The target is a bacterial Transposase Tn5 dimerisation domain-containing protein, possibly a single domain of it.

Target sequence: MYLIIAWRIQSLTVLGRTTPELPCDAVLDPAEWQAVYVAIHRRPPPVIPPPLPTMLGWIARLGGHLGRKSDGPPGPQALWIGLQRARDLAWGMHLASDLHAHSTS

Starting minibinder: SNLSDKELDEVGDKANASGAKFQKAKAKIVALFAKIKKDPNDKKAIKEYKKTGKYAVRQFLLFTHHFMILANA

All structures and outcomes here are computed predictions, with no measured affinities behind them.

The first candidate is K26S/V30K/K50L. The binder's Lys26 hydrogen bonds to the backbone of target Thr18 and touches Thr19, its Val30 rests against target Glu21, and its Lys50 makes a salt bridge with target Asp25 while touching Pro49. The combination is predicted to be helpful and becomes the running best. Ser26 hydrogen bonds to target Thr19, Lys30 stays against target Glu21, and Leu50 meets target Pro23 and Pro49, while binder Ile36 loosens from target Ile48. Leucine may suit the nonpolar proline rings well enough to offset the lost salt bridge, but no single edit can take the credit.

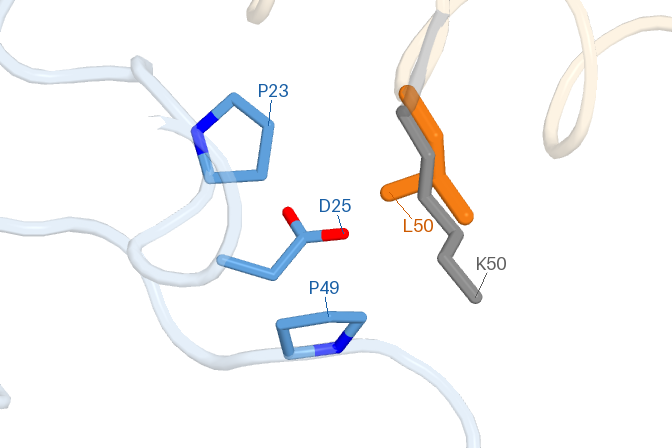
K50L beside target Pro23, Asp25 and Pro49, with the old side chain gray, the new one orange and target residues blue. Only one of the repeated predictions is pictured each time, with dashes for its possible hydrogen bonds; the discussion ignores those that don't recur across predictions.

F33V/I46F/G53Y changes Phe33, which touches target Glu21 and Pro51, Ile46, which touches target Ile48, and Gly53, which grazes target Leu22, Pro23 and Ala26. It is predicted to be very harmful. No reliable binding arrangement emerges. Valine may leave a gap, or either new ring may crowd the target.

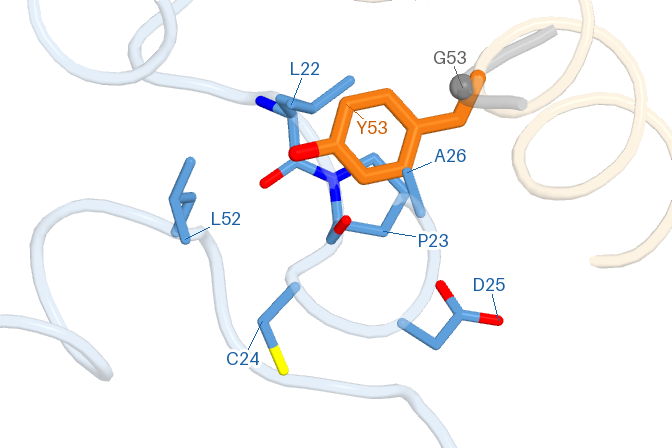
G53Y overlaid on the earlier pose, near target Leu22, Pro23, Asp25 and Ala26.

F22Y adds a hydroxyl to Phe22, a ring on the binder's first helix that lies against target Leu15 and Thr18. The prediction is that this is very harmful, and the binder cannot be placed with confidence. The hydroxyl may be hard to accommodate in this particular design, though there are no contacts to show why.

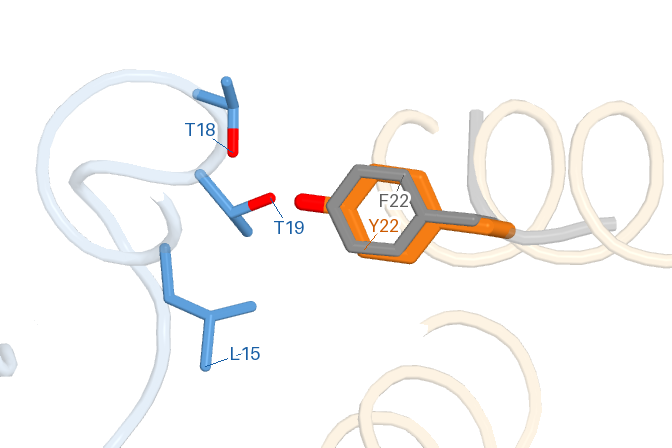
F22Y overlaid on the earlier pose, with target Leu15, Thr18 and Thr19.

In F22L/L50I/F60Y, the same Phe22 changes along with Leu50, on target Pro23 and Pro49, and Phe60, on target Ser11, Val14 and Leu15. This candidate is predicted to be harmful. Tyr60 keeps its neighbors and adds a hydrogen bond to target Ser11, but Leu22 of the binder loses target Leu15 and Ile50 loses target Pro23. Binder Lys54 also gives up its salt bridge to target Asp25. The new bond probably does not repay the lost packing.

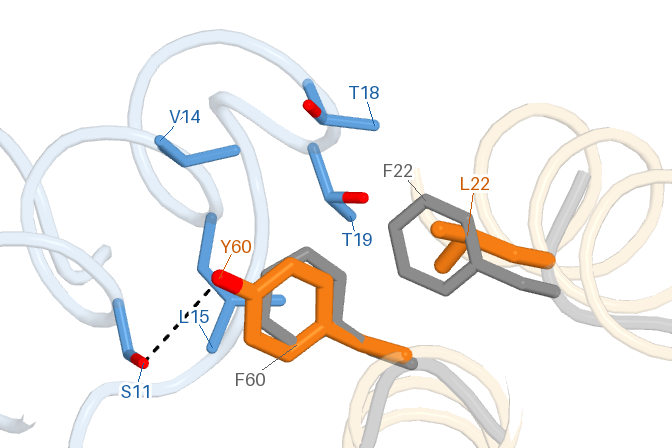
F60Y and F22L among target Ser11, Val14, Leu15, Thr18 and Thr19.

I29V shortens Ile29, which sits on the first helix against target Thr19, Glu21 and Leu22. Small as it is, the edit is predicted to be very harmful. The complex becomes uncertain, suggesting that isoleucine's extra carbon is needed to fill this spot.

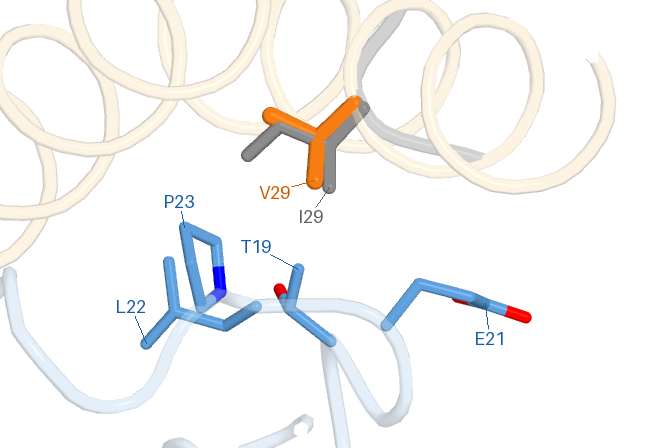
I29V on the earlier pose, beside target Thr19, Glu21, Leu22 and Pro23.

Next is F33Y/Y49I/V57T. Phe33 touches target Glu21 and Pro51, Tyr49 hydrogen bonds to the backbone of target Glu21 and leans on Pro23, and Val57 contacts target Leu22, Ala26 and Val27. Together the edits are predicted to be very harmful, leaving no dependable pose. Isoleucine cannot supply tyrosine's hydrogen bond, and threonine brings a hydroxyl to a nonpolar patch; either could contribute.

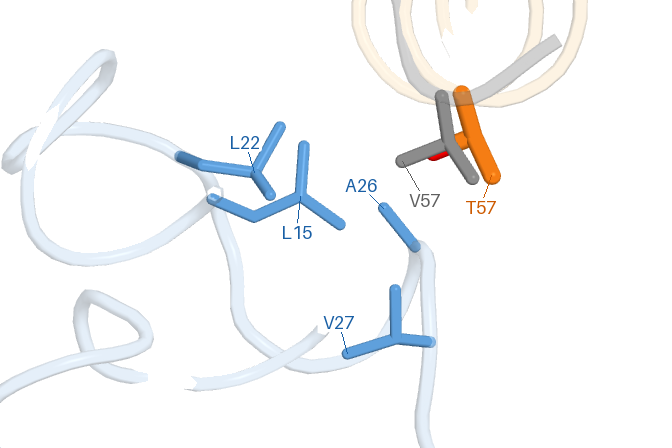
V57T on the earlier pose, facing target Leu15, Leu22, Ala26 and Val27.

H66Y replaces His66, a residue on the binder's second helix with no lasting target contact. It is predicted to be very harmful. The binder's placement becomes unreliable, which the contacts do not explain.

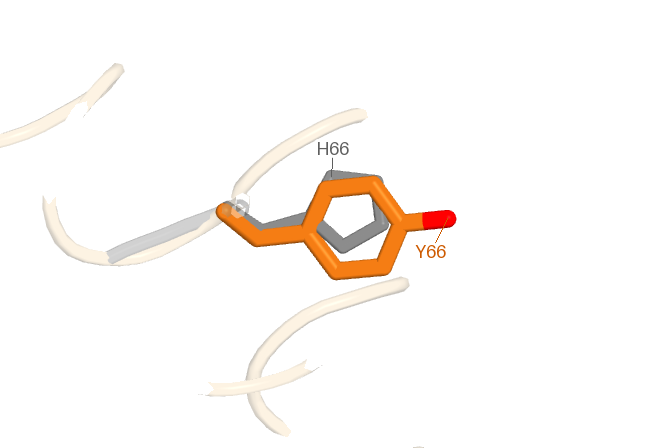
H66Y on the earlier pose, with no target residue close enough to draw.

F33A removes the ring that lies against target Glu21 and Pro51. Its loss is predicted to be very harmful, and no convincing complex forms. Since the edit stands alone, it points to Phe33 as an anchor, probably covering surface that a methyl group cannot.

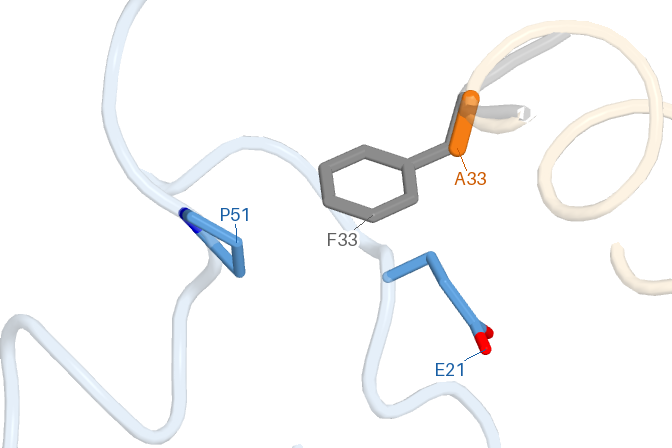
F33A overlaid on the earlier pose, with target Glu21 and Pro51.

F33Y/Y49N/F60V alters three aromatics: Phe33 on target Glu21 and Pro51, Tyr49 on target Glu21 and Pro23, and Phe60 on target Ser11, Val14 and Leu15. The set is predicted to be very harmful. Without a trustworthy pose the cause is uncertain, but asparagine and valine may be too short to replace the rings.

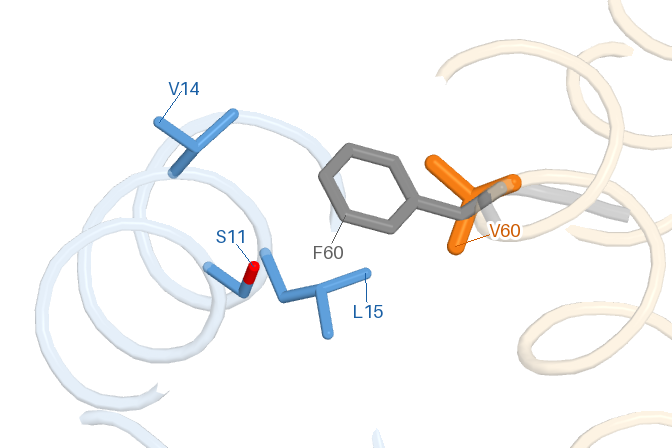
F60V on the earlier pose, next to target Ser11, Val14 and Leu15.

With I29N/K30H/G53Y, the edits fall on Ile29, against target Thr19, Glu21 and Leu22, on Lys30, against target Glu21, and on Gly53, just within reach of target Leu22, Pro23 and Ala26. The predicted effect is very harmful, with no settled binding mode. A polar group at binder position 29 and bulk at 53 are both plausible causes.

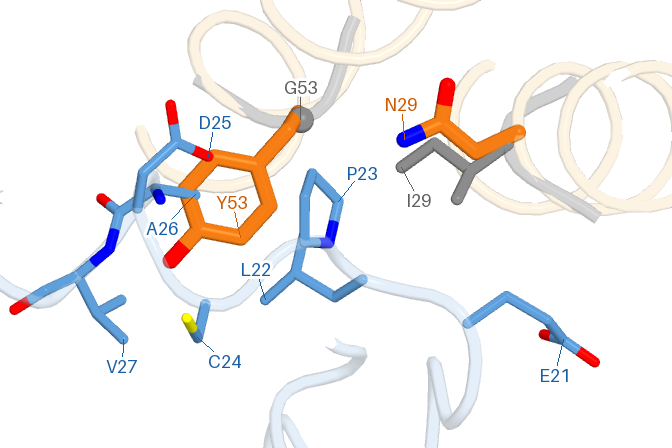
G53Y and I29N on the earlier pose, along target Glu21 through Val27.

K30E/Y49E/G53L replaces Lys30 and Tyr49, both in contact with target Glu21, and Gly53, close to target Pro23. This too is predicted to be very harmful, and the new contacts cannot be assigned. The glutamates may be repelled by target Glu21 and Asp25, and the leucine may lack room.

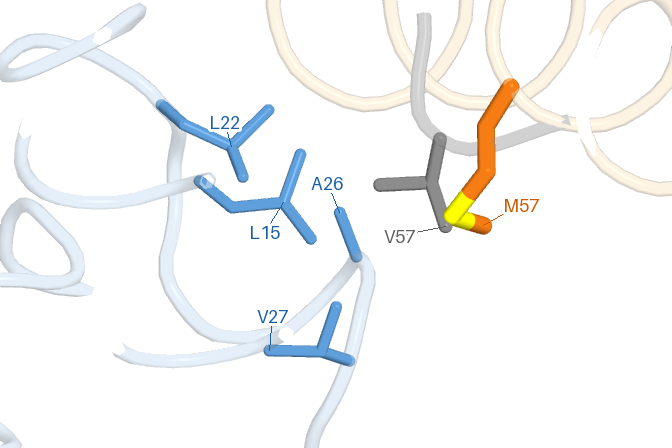
V57M on the earlier pose, facing target Leu15, Leu22, Ala26 and Val27.

Immediately before that candidate in the order of testing, and against the same running best, comes F22N/F33K/V57M. Phe22 covers target Leu15 and Thr18, Phe33 covers target Glu21 and Pro51, and Val57 meets target Leu22, Ala26 and Val27. Replacing them is predicted to be very harmful and yields no credible complex. Trading two rings for polar side chains likely strips away much of the nonpolar contact.

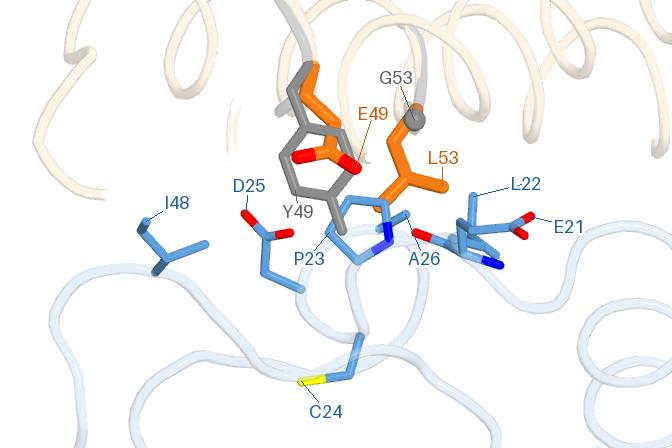
Y49E and G53L on the earlier pose, near target Glu21 through Ala26 and Ile48.

F22Y/I36V/I46V is again built on the first candidate. Phe22 touches target Leu15 and Thr18, while Ile36 brushes target Ile48 and Ile46 rests against it. The trio is predicted to be helpful and becomes the running best. Tyr22 keeps the ring's contacts and hydrogen bonds to target Thr18 and Thr19, and both valines contact target Ile48. Binder Ser26 gains a hydrogen bond to the backbone of target Thr18, while binder Lys54 loses its salt bridge. Because F22Y alone is very harmful in prediction, context seems to matter: the smaller valines may let the binder settle where the hydroxyl finds partners.

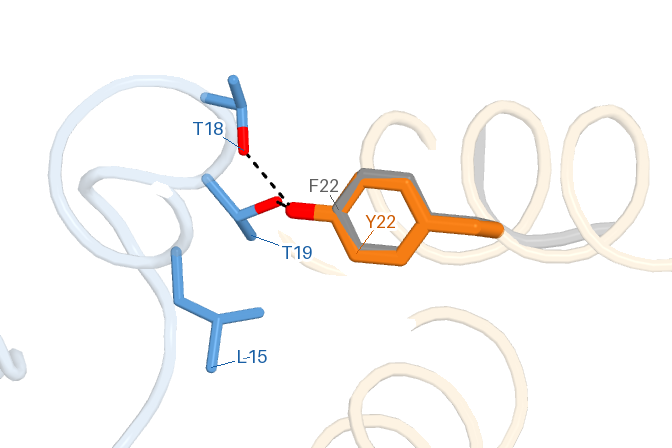
F22Y with target Leu15, Thr18 and Thr19.

G53N gives a side chain to Gly53, which only skims target Leu22, Pro23 and Ala26. The edit is predicted to be very harmful. Asn53 touches target Leu22, binder Lys30 gains a salt bridge to target Glu21, and binder Met68 reaches target Trp7. However, binder Ile29 loses target Glu21 and Leu22, and binder Phe33 loses target Pro51. The added bulk appears to lever these anchors away.

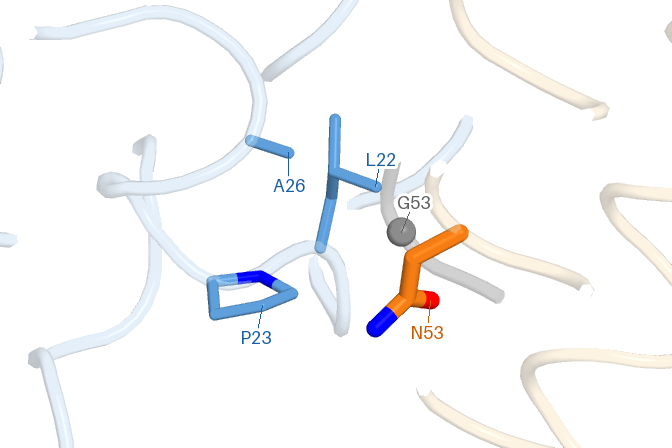
G53N beside target Leu22, Pro23 and Ala26.

F33A/L50M/F60W changes Phe33 on target Glu21 and Pro51, Leu50 on target Pro23 and Pro49, and Phe60 on target Ser11, Val14 and Leu15. It is predicted to be very harmful. The new residues lose target Pro51, Pro23 and Ser11 respectively, and binder Ser26 loses its bond to the target Thr18 backbone and its packing against Thr19. Thinner contact across the interface is the likely reason, consistent with F33A alone.

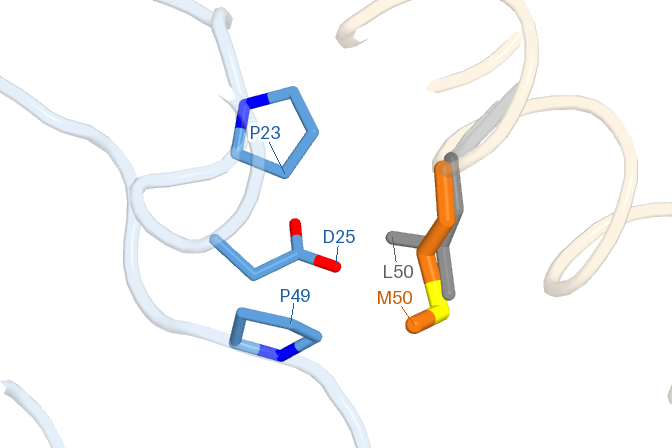
L50M near target Pro23, Asp25 and Pro49.

A15K replaces Ala15, on the binder's first helix, which has no persistent target contact. The edit is predicted to be helpful and is kept. Lys15 makes no persistent contact either, so the interface offers no direct explanation.

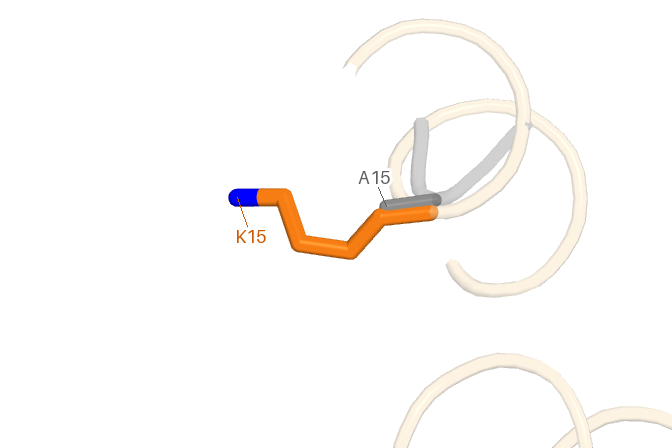
A15K, with no target residue near enough to draw.

The overall best design carries A15K/F22Y/K26S/V30K/I36V/I46V/K50L. It is predicted to be far better than the start, with a confidently modelled interface.

Final sequence: SNLSDKELDEVGDKKNASGAKYQKASAKIKALFAKVKKDPNDKKAVKEYLKTGKYAVRQFLLFTHHFMILANA

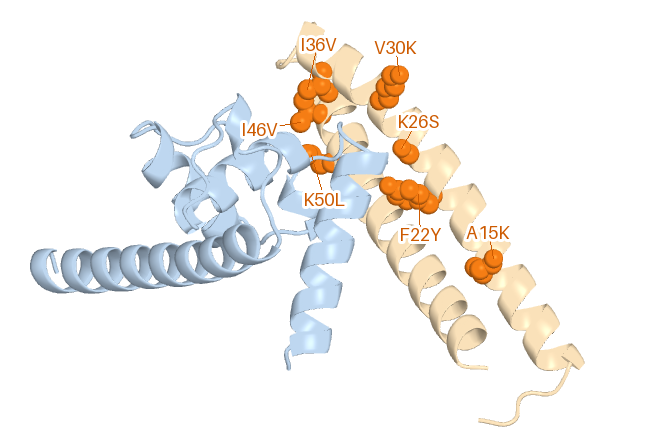
The final complex, with the target pale blue, the binder pale orange and side chains that differ from the start as orange spheres.

The predictions favor a closely fitted, largely nonpolar face edged with hydrogen bonds. The clearest preferences, each backed by a single edit, are binder Ile29 against target Thr19, Glu21 and Leu22, binder Phe33 against target Glu21 and Pro51, and binder Gly53, which leaves room near target Leu22, Pro23 and Ala26.

Evidence from combined edits is less direct. On the binder, it favors Tyr49 bonding to the target Glu21 backbone, Leu50 on target Pro23 and Pro49, Val57 in the nonpolar patch around target Leu22, and Phe60 over target Ser11, Val14 and Leu15. Binder Tyr22 and Ser26 offer hydroxyls to target Thr18 and Thr19, though the tyrosine is favored only alongside Val36 and Val46, which meet target Ile48. In the final model, binder Lys54 again pairs with target Asp25, and binder Leu61 and Thr64 touch target Trp7, but these positions are untested.

The predictions argue against shrinking binder residues 29 or 33, adding bulk at 53, or giving up packing for an extra polar bond. Positions without target contacts, such as binder 15 and 66, should not be assumed harmless to edit, since they can shift the prediction either way.